# A nanobody against phosphoribosylpyrophosphate synthetase

The starting design is a 121-residue nanobody (VHH) that has no reliably predicted position on its target, a phosphoribosylpyrophosphate synthetase from Flavobacteriaceae (the sequence may be one domain of it). All structures and binding effects described here are computed rather than measured.

Target: MNYDTLSEAVTDLQKRGYIEDHNLQSDCIECKSLDYKMYIDQFEIDEMHRFEGASNPDDSSILFAISSDSFKLKGLLVDAYGAYADPLNIEMIQKLKYKALS

Starting design: QVQLQESGGGLVQPGGSLRLSCAASGRTFSIVAASWFRQAPGKEREFVAVARWVGDDTFYADSVQGRFTVSRDDAKNTVYLQMNSLKPEDTAVYYCAILVKDSRGDLNVYWGQGTQVTVSA

Backbone model:
């Protein structure tokens, strides 16, 4: 599924059941509202989408649709991508991209 | 560490009912979700049902929808699978899997040993 904007993607994925919000950490993803963490082997990446900033292409975002099929947990992870990516998260972002393309 | 004890399996005639139990015990933990899977001889393990504490909802495989009901007893840390209108196709080893959160927020999956359900005349 190709989306024109991040907002469009988030809205559509939430309608498809990806309702939990995750934050990236250096070695895991975290859902603060439900107070859990998942490590790379504990979830699948169902979709990956990239979006560039409207006025500055260095303001890119990456969106992952994440699931644990065994327990029907589904949610999203959005993070900065490109020049403004947090260096502490770079290794984890590379692992997520590799997982999504495999 | 968490240990799971499954029970309630057995031999039953077509159209009959069974209730499976999966009791979790061990050190301090919080259950996030509990799932039932089944595996018939020579087949891959397949999803049956899930009860989620997050969102407080349930989901079922199409093959069991309307016949099976998953429920829980939070005081006993126990998950149940009520199986009604059983068919020979439901014959399998049934496994529970429980997703727990430890005190650091890390999720861990624990699997039961399995309980045999046989549906035969």
């Amino acid at each position: 599924m190709n989306y024109d904007t991040l907002s469009e993607a988030v809205t559509d994925l939430q309608k498809r059941g990806y309702i939990e919000d995750h934050n990236l950490q250096s070695d895991c993803i975290e859902c603060k509202s439900l107070d859990y963490k998942m490590y790379i082997d504990q979830f699948e990446i169902d979709e990956m989408h990239r979006f560039e900033g409207a006025s500055n292409p260095d303001d890119s975002s990456i969106l992952f649709a994440i699931s644990s099929d065994s327990f029907k947990l589904k949610g999203l992870l959005v993070d900065a991508y490109g020049a403004y990516a947090d260096p502490l998260n770079i290794e984890m972002i590379q692992k997520l991209k590799y997982k999504a393309l495999s | 560490q968490v240990q799971l004890q499954e029970s309630g399996g057995g031999l039953v005639q077509p159209g009959g009912s069974l209730r499976l139990s999966c009791a979790a015990s061990g050190r301090t933990f919080s259950i996030v979700a509990a799932s039932w899977f089944r595996q018939a001889p020579g087949k891959e393990r397949e999803f049956v049902a899930v009860a989620r504490w997050v969102g407080d909802d349930t989901f079922y495989a199409d093959s069991v929808q309307g016949r099976f009901t998953v429920s829980r007893d939070d005081a006993k840390n126990t998950v149940y699978l009520q199986m009604n209108s059983l068919k020979p196709e439901d014959t399998a080893v049934y496994y529970c899997a429980i997703l727990v959160k430890d005190s650091r927020g890390d999720l861990n999956v624990y699997w039961g040993q399995g309980t045999q359900v046989t549906v035969s005349a």

Numbering runs sequentially along each chain, without an antibody scheme. Each design is made from, and compared with, the best so far, called the incumbent. Mutations are always in the binder.

## The CDR2 and CDR3 loops

Modeling suggests that Arg52Lys, in CDR2, loosens binding. Lysine keeps the positive charge but gives up arginine's broad guanidinium group. Neither version settles on the target, so contacts cannot explain the loss.

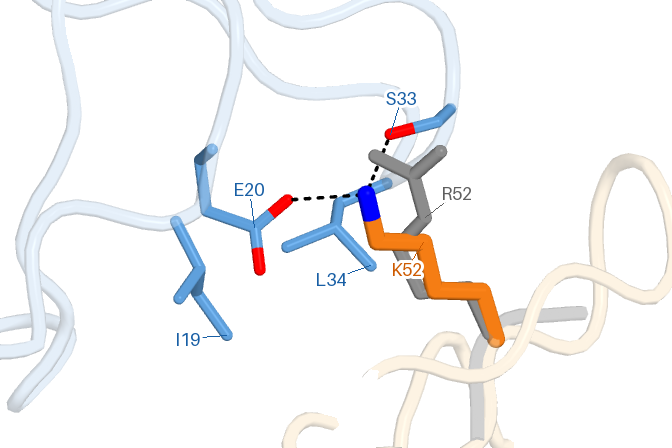
Arg52Lys, with the old binder overlaid on the new pose, shows the old side chain in gray, the new in orange, and target Ile19, Glu20, Ser33 and Leu34 in blue. The close-ups each come from a single predicted structure, whose polar contacts are dashed; a bond that most other predictions lack is treated as absent in the text.

For Arg52Leu, the predicted outcome is a loss of affinity. This time the charge goes altogether, and placement is still uncertain. Arginine stays, having outperformed both a charged and a hydrophobic substitute.

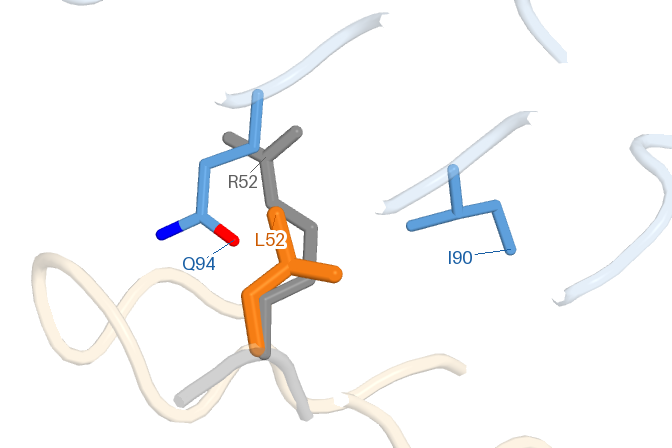
Arg52Leu near target Ile90 and Gln94, with the old binder overlaid on the new pose.

Once Asp106Val is made in CDR3, the predicted interaction is about the same as the incumbent's. Trading the acid for a small hydrophobic group produces no dependable pose, and the mutation is not kept.

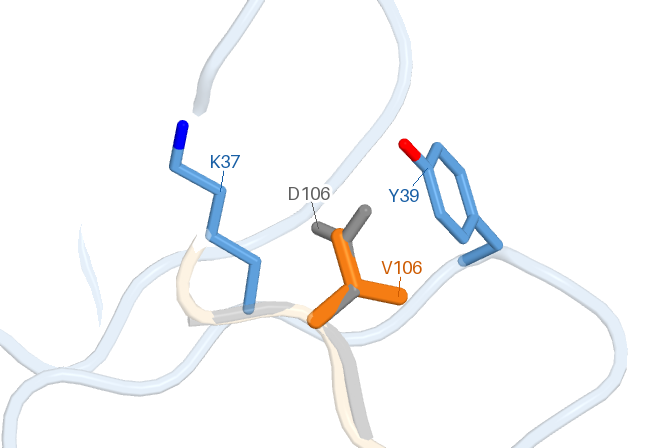
Asp106Val beside target Lys37 and Tyr39.

The model suggests that Lys101Arg, also in CDR3, weakens binding. The charge is conserved on a bulkier group, but without a trustworthy pose the cause is unknown.

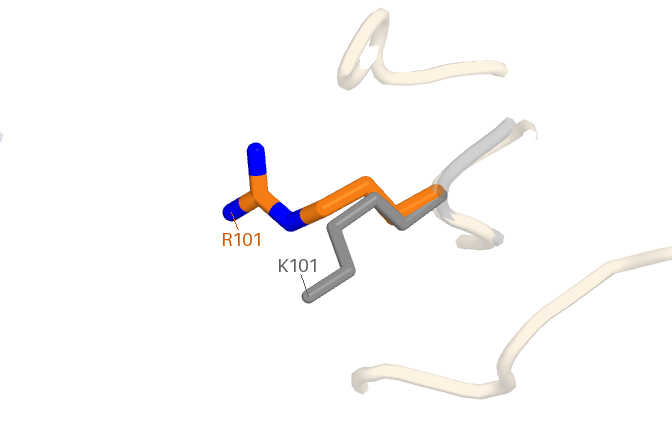
Lys101Arg, with the old binder overlaid on the new pose and no target residue close enough to draw.

For Leu99Asn, the prediction is lower affinity. A hydrophobic CDR3 side chain becomes a polar amide, again with no reliable contacts to interpret. The starting design remains the incumbent.

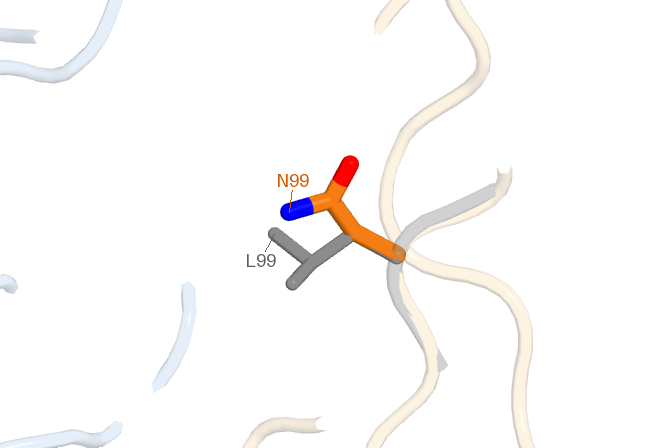
Leu99Asn, with the old binder overlaid on the new pose and no target residue within drawing range.

Once Ile98Phe and Asp106Tyr are made together in CDR3, the predicted interaction is strengthened, and a defined pose appears. Binder Tyr106 rests against target Cys28, Lys37 and Tyr39, while binder Phe98 only grazes target Phe71. The contacts suggest a larger role for the tyrosine, but this design cannot separate the two. Both enter the new incumbent.

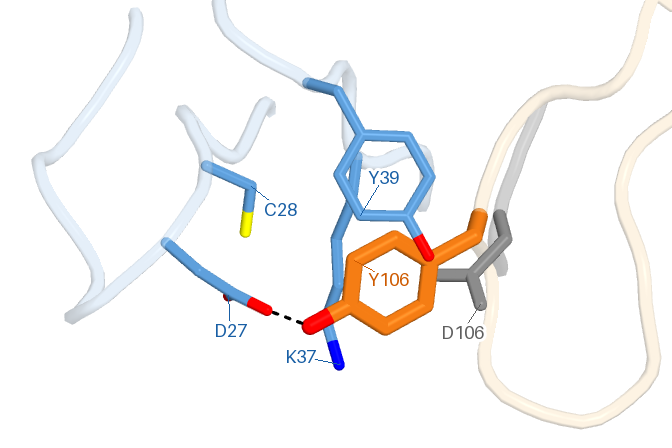
Asp106Tyr among target Asp27, Cys28, Lys37 and Tyr39.

## CDR3 and the target strand around Lys37

The modeled complex suggests that Leu107Val tightens binding greatly. Either residue lies against target Tyr36 and Met38, with its backbone hydrogen-bonded to the target's Lys37 backbone and to Gln42. Elsewhere, binder Val32 gains contact with target Tyr36. Since the local contacts are unchanged, one inference is that β-branched valine favors the extended backbone needed to pair with a strand. Val107 is carried forward.

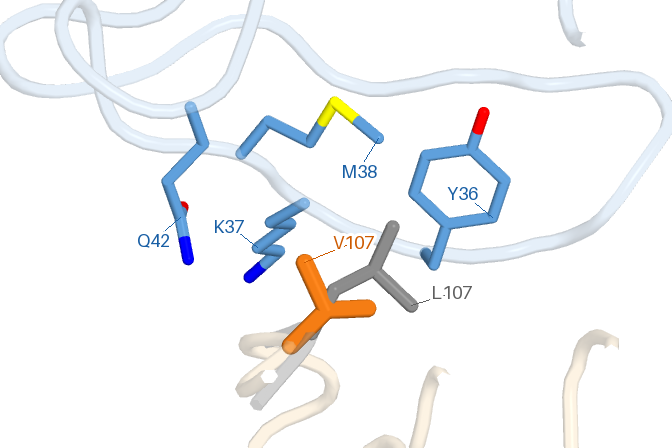
Leu107Val beside target Tyr36, Lys37, Met38 and Gln42.

For Tyr106Thr, the predicted outcome is a large loss of affinity. The incumbent's tyrosine hydrogen-bonds to target Asp27 and covers Cys28, Lys37 and Tyr39; with threonine, the pose becomes uncertain. Threonine has a hydroxyl but presumably lacks the ring's reach and surface. This single mutation shows that Tyr106 matters in its own right.

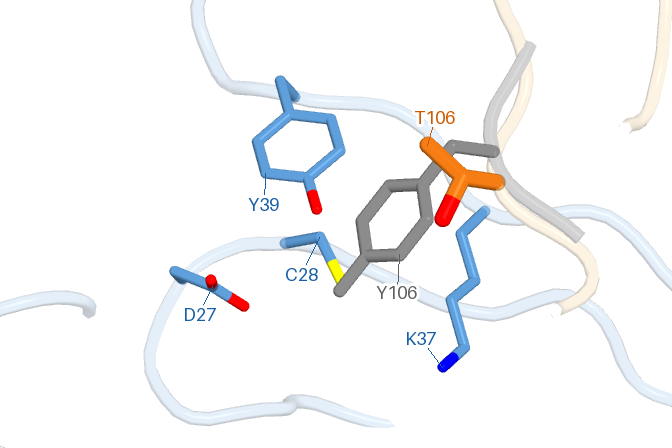
Tyr106Thr with target Asp27, Cys28, Lys37 and Tyr39.

Once Arg104Asp and Tyr106Asp are made, the predicted interaction is severely undermined, and no reliable pose remains. Binder Arg104 only brushes target Lys37 in the incumbent, whereas Tyr106 supplies packing and a hydrogen bond. Losing the ring and putting an acid near target Asp27 could explain the result, though Arg104Asp may contribute. Neither is kept.

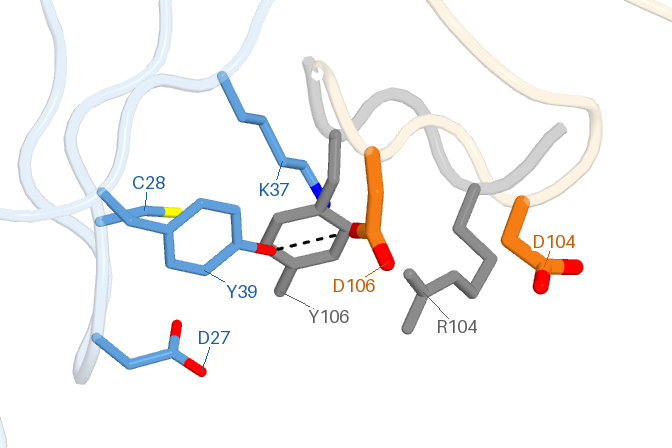
Arg104Asp and Tyr106Asp with target Asp27, Cys28, Lys37 and Tyr39.

## The target loop at Ser70 and Phe71

The modeled complex suggests that Ala97Gly, at the base of CDR3, leaves binding about unchanged. Alanine's methyl group sits against target Phe71, which glycine hardly reaches. Binder Trp111 gains contact with target Ser70, perhaps compensating. The incumbent keeps Ala97.

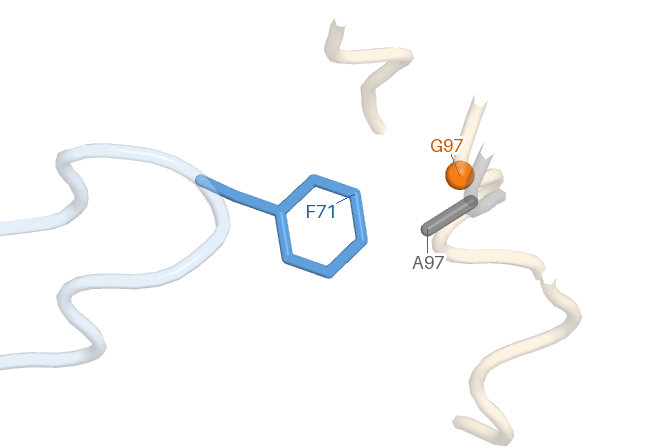
Ala97Gly next to target Phe71.

For Ser35Tyr with Tyr106Asp, the prediction is a steep fall in affinity. In the incumbent, Ser35 of CDR1 hydrogen-bonds to the backbone of target Ser70 and touches Phe71. The mutant sits differently: its Tyr35 bonds to the backbone of target Ala85 and leans on Pro87. Its Asp106, away from the patch around target Asp27, forms salt bridges with target Arg50 and Lys97 and a hydrogen bond with Tyr81. Plausible new contacts need not make a better interface, and both mutations are dropped with their separate effects unresolved.

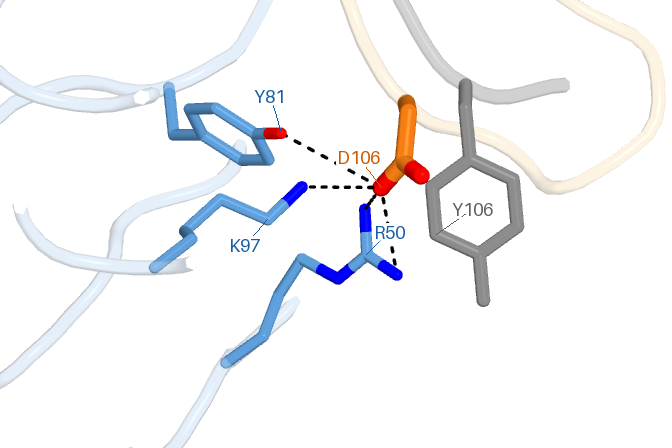
Tyr106Asp near target Arg50, Tyr81 and Lys97, with the old binder overlaid on the new pose.

## CDR2 and its neighbors

Once Gly55Arg is made, the predicted interaction is greatly strengthened. Glycine has no consistent target contact, whereas the long, positive arginine forms a salt bridge with target Glu20. Binder Arg52 gives up its own bridge to Glu20 and its packing against target Leu73, and binder Val32 leaves target Tyr36.

Meanwhile, binder Lys101 gains a hydrogen bond to the backbone of target Leu34, and the backbone of binder Arg104 gains one to target Lys37. The salt bridge thus changes hands, which may let CDR3 sit better along the target strand. This design becomes the incumbent.

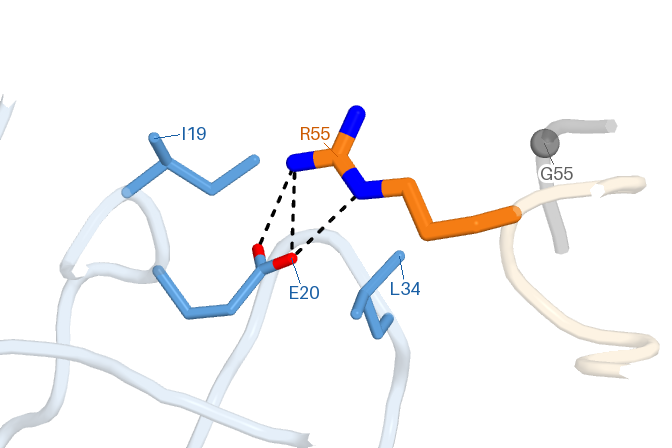
Gly55Arg with target Ile19, Glu20 and Leu34.

Modeling suggests that Val50Ala with Leu99Ile loosens binding sharply. Both original residues press against target Phe71, and Val50 also meets target Lys72; the mutant has no dependable placement. Shortening one side chain and moving the other's branch point probably spoils the fit around the ring, though either could dominate. The incumbent stands.

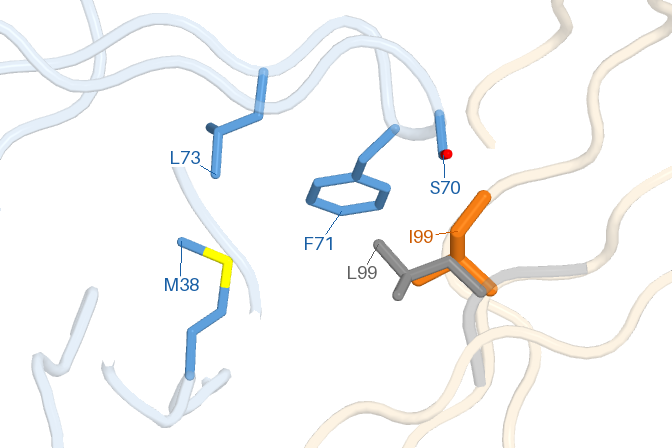
Leu99Ile among target Met38, Ser70, Phe71 and Leu73.

## Side chains facing target Met38 and Phe71

For Arg104Asp with Val107Gln, the predicted outcome is a large loss of affinity. Both positions keep their backbone hydrogen bonds, and Gln107 touches target Tyr36 and Gln42 as well as Met38, so the contacts do not explain the loss. Partly burying a polar amide, losing β-branching or reversing the charge at 104 might each be costly. The pair is discarded.

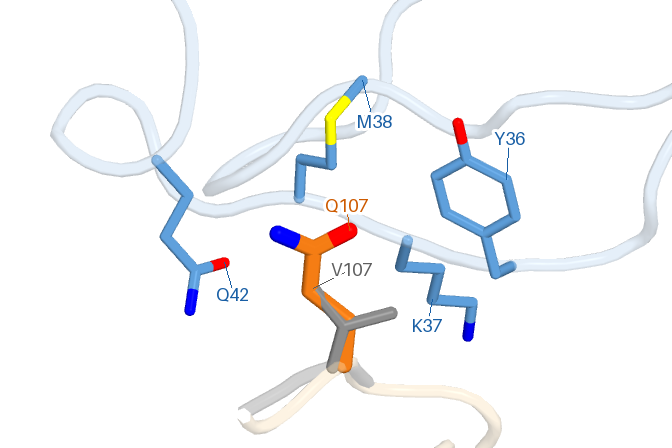
Val107Gln beside target Tyr36, Lys37, Met38 and Gln42.

Once Ser35Leu is made, the predicted interaction is badly undermined and the pose becomes uncertain. Leucine's side chain cannot reproduce serine's hydrogen bond to the target Ser70 backbone, and it may crowd Phe71. A need for a small residue would also fit the earlier design containing Ser35Tyr. Ser35 stays.

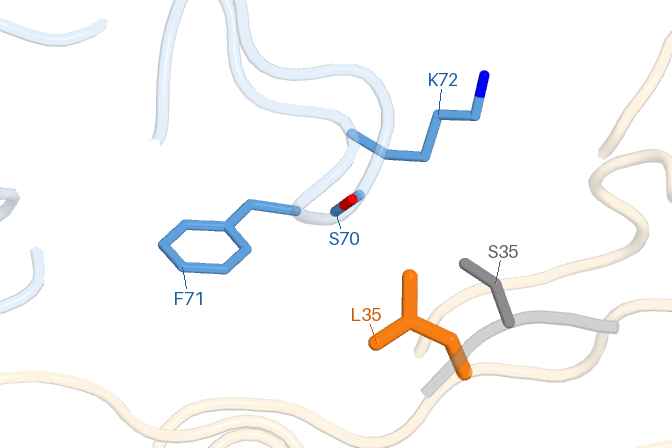
Ser35Leu next to target Ser70, Phe71 and Lys72.

The modeled complex suggests that the reversion Val107Leu loosens binding. Leucine keeps the backbone bonds and the contact with target Met38, and both it and binder Lys101 now touch target Tyr36. However, binder Arg104 loses its backbone hydrogen bond to target Lys37. Alignment along the strand appears to matter more than extra packing, and valine is retained.

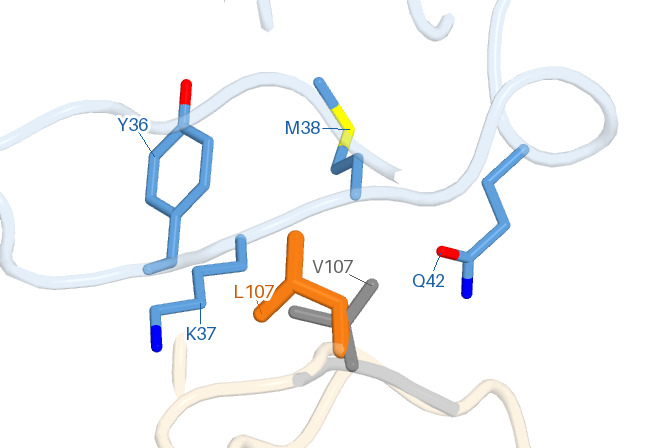
Val107Leu with target Tyr36, Lys37, Met38 and Gln42.

For Leu99Glu, the prediction is a large drop in affinity. Leucine lies against target Phe71, while the glutamate variant has no reliable pose. A carboxylate is probably costly to strip of water beside that ring, which agrees with the earlier loss for polar asparagine. The mutation is rejected.

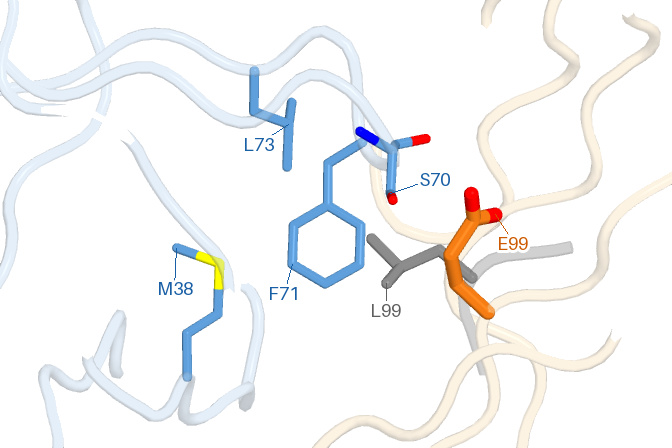
Leu99Glu among target Met38, Ser70, Phe71 and Leu73.

## The whole interface

The best design overall carries Gly55Arg, Ile98Phe, Asp106Tyr and Leu107Val. It has a confidently modeled interface and is predicted to bind far better than the starting design.

Final design: QVQLQESGGGLVQPGGSLRLSCAASGRTFSIVAASWFRQAPGKEREFVAVARWVRDDTFYADSVQGRFTVSRDDAKNTVYLQMNSLKPEDTAVYYCAFLVKDSRGYVNVYWGQGTQVTVSA

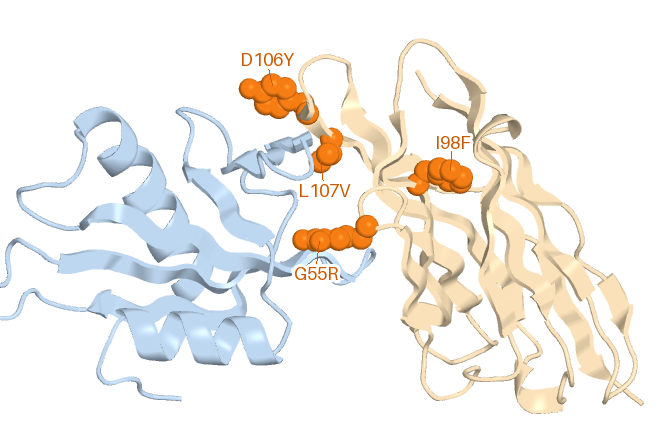
The final complex, with the target pale blue, the binder pale orange, and side chains that differ from the start as orange spheres.

The predictions favor a CDR3 that pairs with the target strand, with binder Gly105 and Val107 bonding backbone to backbone with target Lys37. Position 107 does best with compact, β-branched valine. Position 106 favors tyrosine, whose ring spans target Cys28, Lys37 and Tyr39 within hydrogen-bonding reach of Asp27.

Around target Phe71, they favor a hydrophobic cradle of binder Ala33, Val50, Ala97, Leu99 and Val109, although position 97 tolerates glycine and the contribution of nearby Phe98 is unresolved. Small, polar Ser35 holds the target Ser70 backbone, while binder Phe37 meets Ser70 and binder Phe47 and Phe59 rest against target Lys72. Positive binder residues complete the interface: Arg55 pairs with target Glu20, Lys101 pairs with target Asp35, and Arg52 bonds to the target Lys72 backbone.

The predictions argue against bulk at binder position 35, polar or charged groups at 99, short side chains at 106 and longer ones at 107, even where the substitute appears to add contacts.